Scientist: The target is a nucleoside triphosphate hydrolase from Sphingomonadaceae, possibly just one domain of it, and the binder is a nanobody.

Target sequence: MTGEALAPLIAIVGSDGSGKSTVGEALLAWLNESRRTELHHLGKQTGNIGRAIARWPIVGQRLDKTIVRKSGGARDPKGPGAFTALVIYLFSMRRVRRFKRMLADRRRGITILADRFPQTAVPGPMDGLGLAKARSSGFQGMLARRERRHYEWMEAYRPTLVIRLNVDLATALARKPDHRPSSLKTKIEDVPRLTFDGAPIVDLDSTRPLEEVIADAKAAILRVLNP

Starting nanobody: QVQLVESGGGLVQTGDSLRLSCAASGRTNNVFAMGWFRQAPGKERELVAAINLINDRTYYADFAKGRFTISRDNAKNMLYLRMSSLKPEDTAVYYCAASKRASPSYTEAQFDYWGQGTQVTVSS

A model of the two together, with the target as the first chain:
């Protein structure tokens, strides 16, 4: 494909408590010593859906109130499935927008350090399909199919390299004592199962001192950027 | 897109030494681990040794410790397995393998690229 080249993308993935922020901060500073690098957060935002909808221009204020009321009405037992599916879908569309902004930077030659990356191998909290368990028919089925198409599209822009930080529950809890153990355990167990459509993955043991983990991450990045 | 070619196999006697070589070609900058596996007749393919290409940390199966040495020449894209004190039970087809993952687990499923294998036969 002539004329279109994408700057490298280095994804950092791992559960909470894996040292992802510390490693990411060090790698961002280090990469910027030799090339323009920007950090992009491609994970789920715990944003206010109501506020996001309210910022839509034009008919927004009256339409926002209608959407907020219908969101409240979805607390009806017959409605929570459809409302929940719509909320999950809207979170996924926000991720798609952030992904498109990240791609625009790549097209301008900016190296990307991505905090998390969307994937389809494991549904759920490690940036997978939110609607994987939705029924296959009706409104929820349509949303699930649309979500999957968007995720497959994003995943097709495979990272140049994935730095995968593995941690055990005890170390993760020691680093993040405010997190629920059951939630951390699920994420820790899911991390090794992520495939990113066959992108190169370097597994690092982040129970080791993080300065050693950072050194190994740098070596891996240099290997793919300077063959 | 990585091609692996083994060489150095052959027939040797108990107690001999042998050095296997593996030439890697293609897109090797995405390879972060390499290793040797072996498969004896009627048995499952098993790890012999592996090396992490980021930090040169090596891993050996129990039967290989103290007798076999894995090494590499990054400039020539070569992987080596020096085998010493060979025994008849070391008779197998030896495979070079490469992985896009630098995983602490070195199971067969973790390796993406495989050579054709080279026969090593150790006679009594």

Which part of the target are we looking at?

Colleague: A patch near its C-terminus, including the strand residues I201 to D203, the loop leading into them, and a helical face from D216 to V224. All structures and binding outcomes here are computed, not measured. Numbering runs sequentially along each chain, with no antibody scheme.

Scientist: What does N29Y, in the binder's CDR1 loop, do to complex formation?

Colleague: Complex formation is predicted to be disfavoured, so the starting design stays. Neither it nor the mutant can be placed reliably on the target, which leaves no contacts to explain the difference.

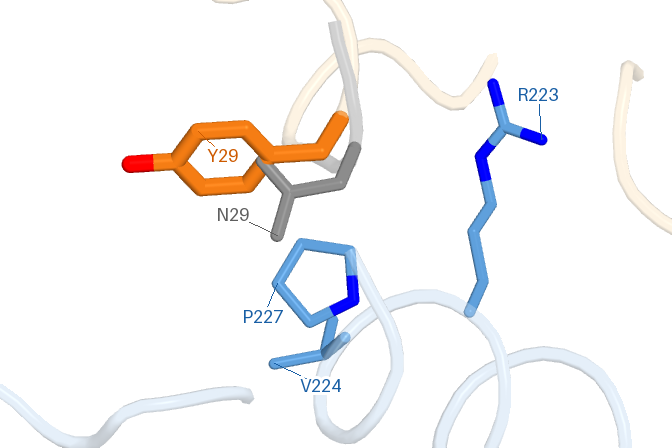
N29Y, with the old side chain gray, the new one orange, and target residues R223, V224 and P227 blue. Dashes in these pictures mark polar contacts in a single prediction; the description keeps to bonds found in a majority of the models.

Scientist: Is V31W, also in CDR1, harmful or helpful?

Colleague: Harmful, the predictions suggest. Swapping a small branched side chain for a large aromatic one still gives no dependable binding arrangement, so the cause is unclear. V31 stays.

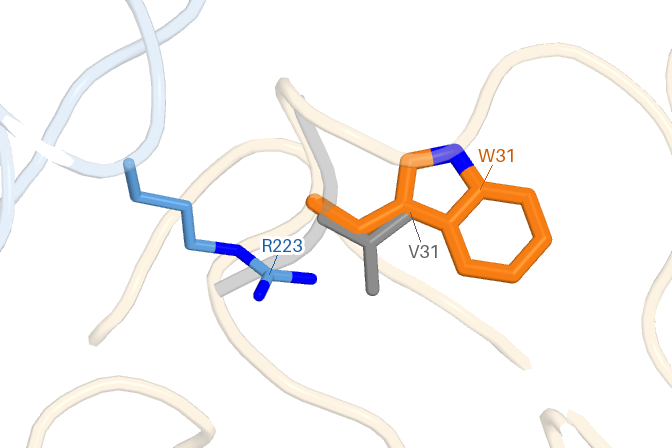
V31W shown with target residue R223.

Scientist: Would you label L53S, in CDR2, a gain, a loss or neutral for binding?

Colleague: A predicted loss, and L53 is retained. Serine is smaller and more polar than leucine, but with the binder's position uncertain before and after, I can't tie that to an interaction.

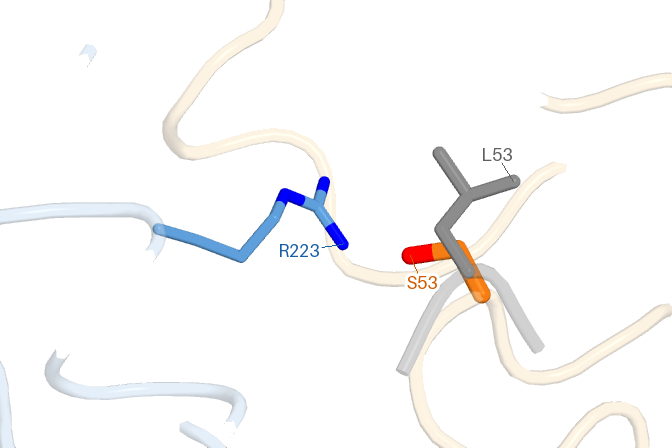
L53S shown with target residue R223.

Scientist: What's the effect of A33G in CDR1?

Colleague: Positive, and by a large predicted margin. The binder now takes up a well-defined position, although G33 itself makes no consistent contact with the target. Removing the methyl group may make room or allow a different backbone shape in the loop, but that is an inference. This mutant becomes the best design so far.

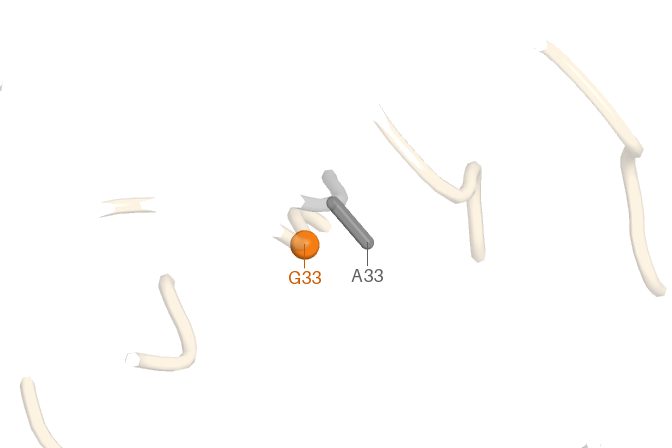
A33G, with no target residue near enough to be drawn.

Scientist: On that background, what's the verdict on A102Y in CDR3: tighter, looser or the same?

Colleague: Far looser, as modelled. The binder's A102 forms backbone-to-backbone hydrogen bonds with target I201 and D203 and rests against V202, much as neighbouring strands pair in a sheet. With tyrosine, there is no longer a reliable placement. The ring may be too bulky to let the backbones meet, and alanine stays.

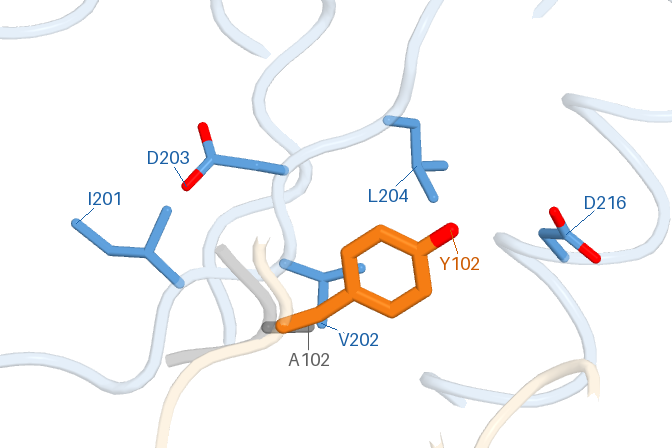
A102Y with target residues I201, V202, D203, L204 and D216.

Scientist: How does N30I, in CDR1, affect complex formation?

Colleague: Complex formation is predicted to be favoured. Both asparagine and isoleucine lie against target P200, so the partner is unchanged. A hydrocarbon side chain probably suits proline's nonpolar ring better than an amide, which is costly to shield from water. N30I joins A33G in the best design so far.

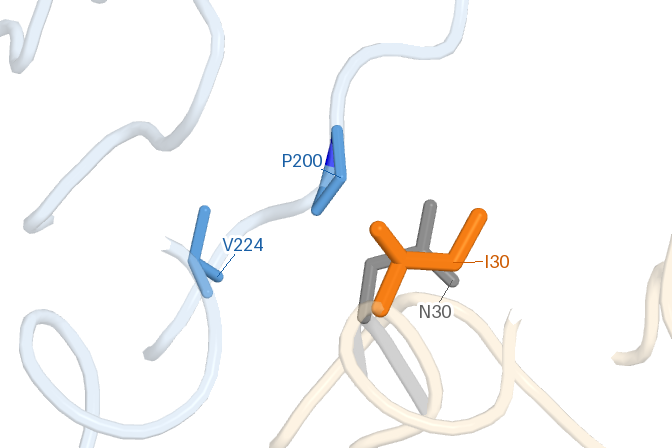
N30I beside target residues P200 and V224.

Scientist: Does R101T, in CDR3, help or harm?

Colleague: It is expected to do a great deal of harm. In this design the binder's R101 forms a salt bridge with target D203, despite lying near the positively charged target R164. Threonine only grazes I201 and D203. The binder also loses the contacts of its I54 with target V202 and its P104 with target D203. A short, neutral side chain can't supply the salt bridge, and the disturbance seems to spread. R101 is kept.

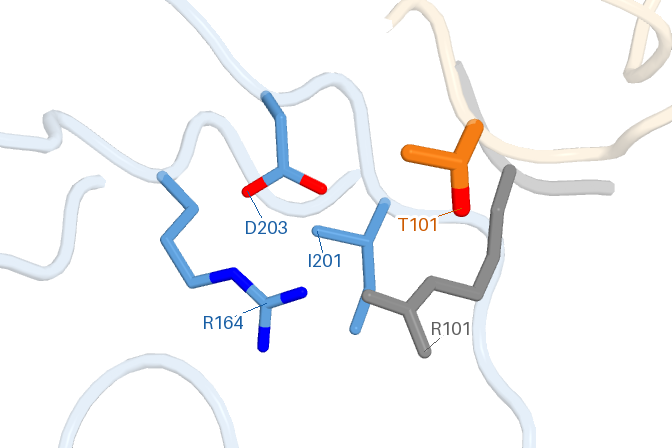
R101T with target residues R164, I201 and D203.

Scientist: Gain, loss or neutral for F32L in CDR1?

Colleague: A computed gain. Phenylalanine touches target L161, P200, V202, A220, R223 and V224, spanning strand and helix, whereas leucine leans only on R223. Meanwhile, the binder's I54 leaves target V202 and picks up A219. The smaller side chain may let the loops settle more comfortably against the helix, so touching more residues need not mean a better fit. F32L is carried forward with A33G and N30I.

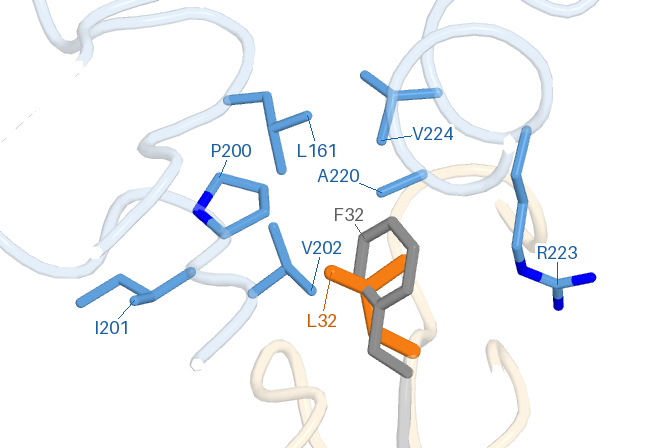
F32L among target residues L161, P200, I201, V202, A220, R223 and V224.

Scientist: Give me a word for the effect of A102E on binding.

Colleague: Negative, and strongly so in the prediction. Alanine's backbone pairing with target I201 and D203 gives way to a complex with no trustworthy arrangement. Glutamate adds bulk and would bring negative charge near the target's nonpolar V202 and acidic D203, and either change could upset the pairing. The edit is dropped.

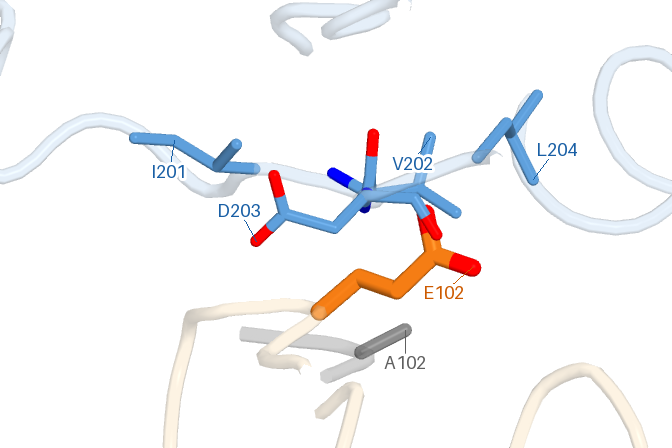
A102E laid onto the earlier design's pose, with target residues I201, V202, D203 and L204.

Scientist: Is binding tighter, looser or the same with R101L?

Colleague: Predicted to be much looser. In the best design so far, R101 lies against target I201 and near R164, and its earlier salt bridge no longer appears. Leucine looks a reasonable partner for I201 and removes the like-charge pairing, yet the mutant finds no convincing position. The contacts don't explain so large a drop. Arginine stays.

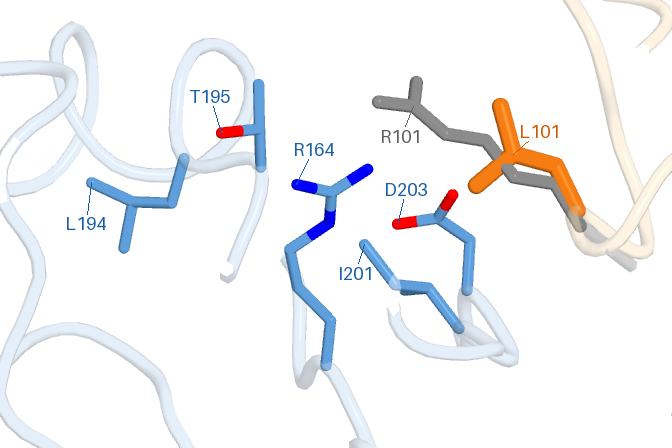
R101L overlaid on the earlier design's pose, with target residues R164, L194, T195, I201 and D203.

Scientist: What do you predict for complex formation with S103T in CDR3?

Colleague: It is predicted to be essentially unaffected. Serine just brushes target D203, and threonine, with its extra methyl group, makes fuller contact. Elsewhere, the binder's N29 stops resting against target V224. The two changes may offset each other, and S103 is retained.

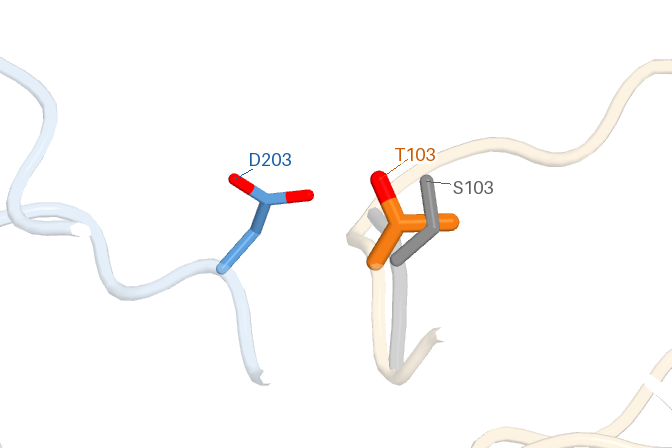
S103T next to target residue D203.

Scientist: Is R101Y helpful or harmful?

Colleague: Harmful, going by the prediction, though less so than threonine or leucine. Tyrosine keeps the contact with target I201 and puts no positive charge beside R164, but still falls short of arginine. I infer that touching I201 is only part of what this position contributes. The best design so far is unchanged.

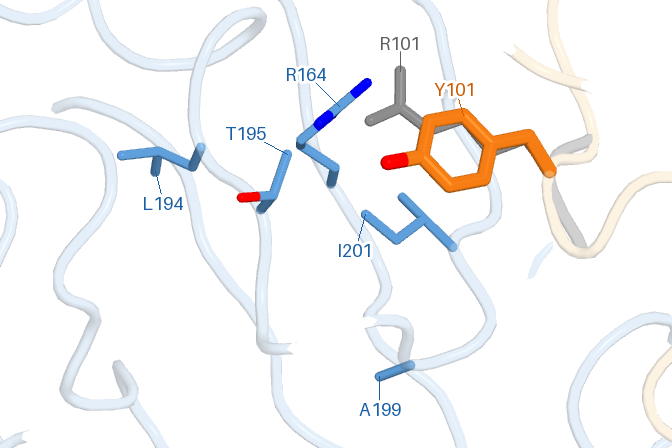
R101Y with target residues R164, L194, T195, A199 and I201.

Scientist: How would you label R101W: gain, loss or neutral?

Colleague: A large predicted loss, so it isn't adopted. Where arginine sits against target I201, tryptophan leaves the binder without a dependable placement. Small, aliphatic and aromatic replacements all fare worse here, which suggests that arginine's combination of reach, flexibility and charge matters, without showing which feature matters most.

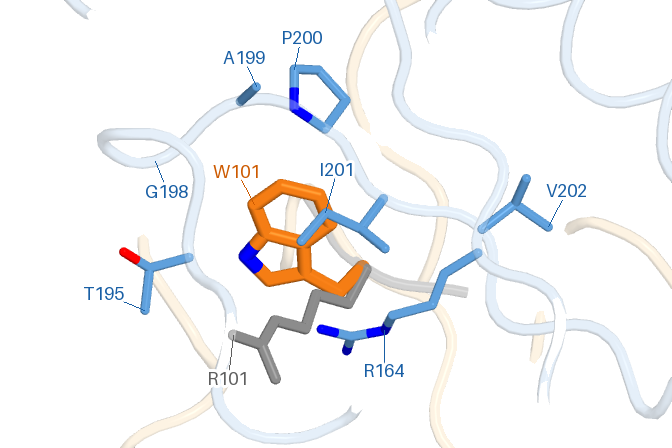
R101W laid onto the earlier design's pose, with target residues including R164, T195, P200 and I201.

Scientist: Back in CDR1, what's the effect of N29S?

Colleague: Negative, as computed. The binder's N29 both lies against target V224 and hydrogen-bonds to its backbone. Serine still touches V224 and adds P227, but the hydrogen bond is gone. The amide probably has the reach and geometry for that bond, which would also fit the earlier setback with tyrosine, though that mutant offers no structural evidence. N29 stays.

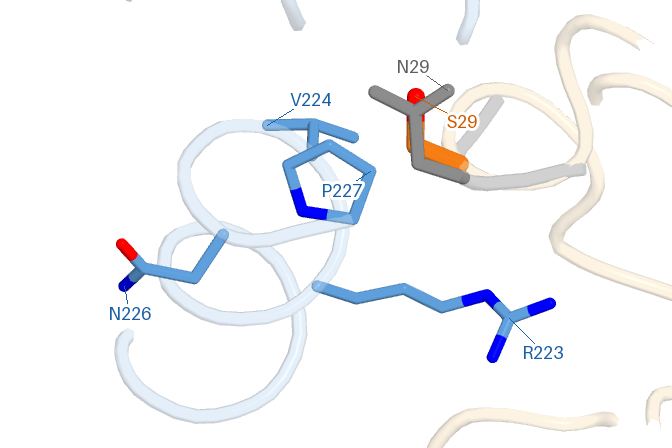
N29S with target residues R223, V224, N226 and P227.

Scientist: Your verdict on L53G in CDR2: tighter, looser or the same?

Colleague: Looser, by prediction. Leucine only skims target R223, while glycine has no lasting contact, and the binder's N29 loses its packing against target V224. Since serine also fares worse here, leucine's bulk may help support the binding loops despite its slight direct contact. L53 is kept.

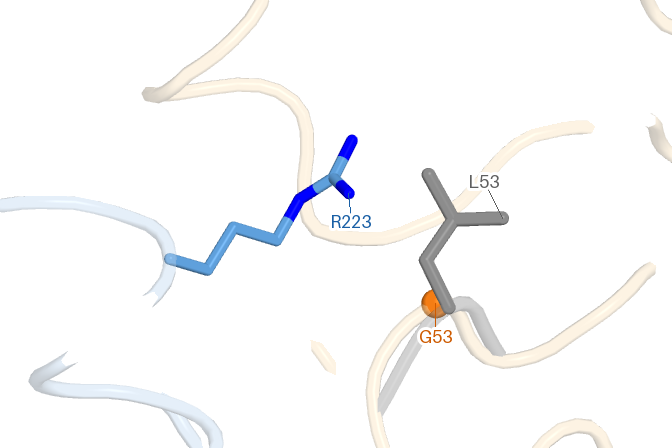
L53G shown with target residue R223.

Scientist: And what does A102S do to complex formation?

Colleague: Complex formation is predicted to be disfavoured. Serine keeps the backbone pairing with target I201 and the contact with V202. It still hydrogen-bonds to the backbone of D203, but no longer backbone to backbone. The binder's L32 shifts from target R223 to I201 and V202, while its N29 and I54 lose their packing on V224 and A219 respectively. Even an added hydroxyl seems enough to alter the strand pairing and loosen contact with the helix. Alanine stays.

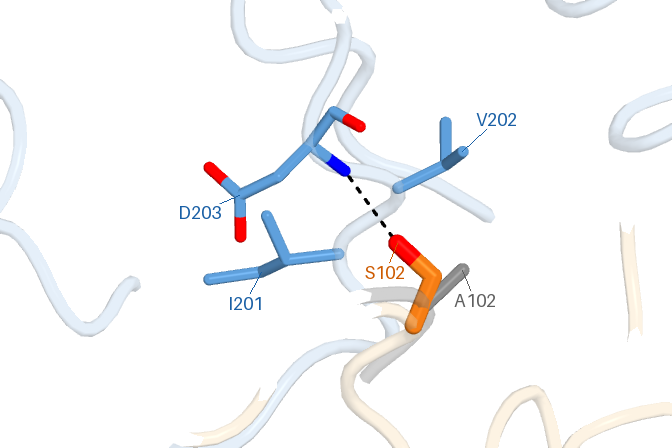
A102S with target residues I201, V202 and D203.

Scientist: Which design is best overall?

Colleague: The one carrying N30I/F32L/A33G. It is predicted to bind far better than the start, and its interface is modelled with confidence.

Final sequence: QVQLVESGGGLVQTGDSLRLSCAASGRTNIVLGMGWFRQAPGKERELVAAINLINDRTYYADFAKGRFTISRDNAKNMLYLRMSSLKPEDTAVYYCAASKRASPSYTEAQFDYWGQGTQVTVSS

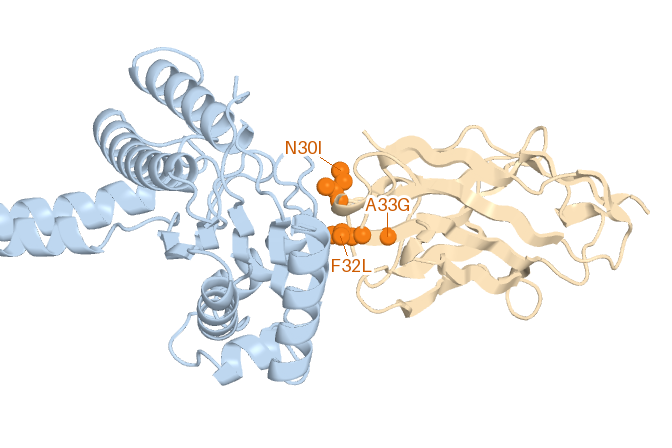
The whole final complex, with the target pale blue, the binder pale orange, and side chains that differ from the start as orange spheres.

Scientist: So what does this target want from a binder?

Colleague: The predictions favour a binder that holds the strand and the helix together. Along the strand, the binder's K100 and A102 pair their backbones with target I201, and A102 also pairs with D203. K100 additionally rests on target P200 and hydrogen-bonds to the backbone of G198. Binder position 102 does best with small, nonpolar alanine, and 101 with arginine, despite the nearby target R164.

On the helix, the backbones of binder T28 and V31 hydrogen-bond to target R223, and the binder's I54 lies across D216, A219 and A220. In CDR1, the predictions favour an amide at 29 for the backbone of target V224, a nonpolar side chain at 30 for P200, and leucine over phenylalanine at 32, against R223. Glycine at 33 brings the largest predicted improvement, apparently indirectly.

They argue against added bulk or polarity at binder position 102, the neutral replacements tried at 101, serine or tyrosine at 29, and shrinking L53. Tryptophan at 31 is also disfavoured, though it is tested only in the starting design.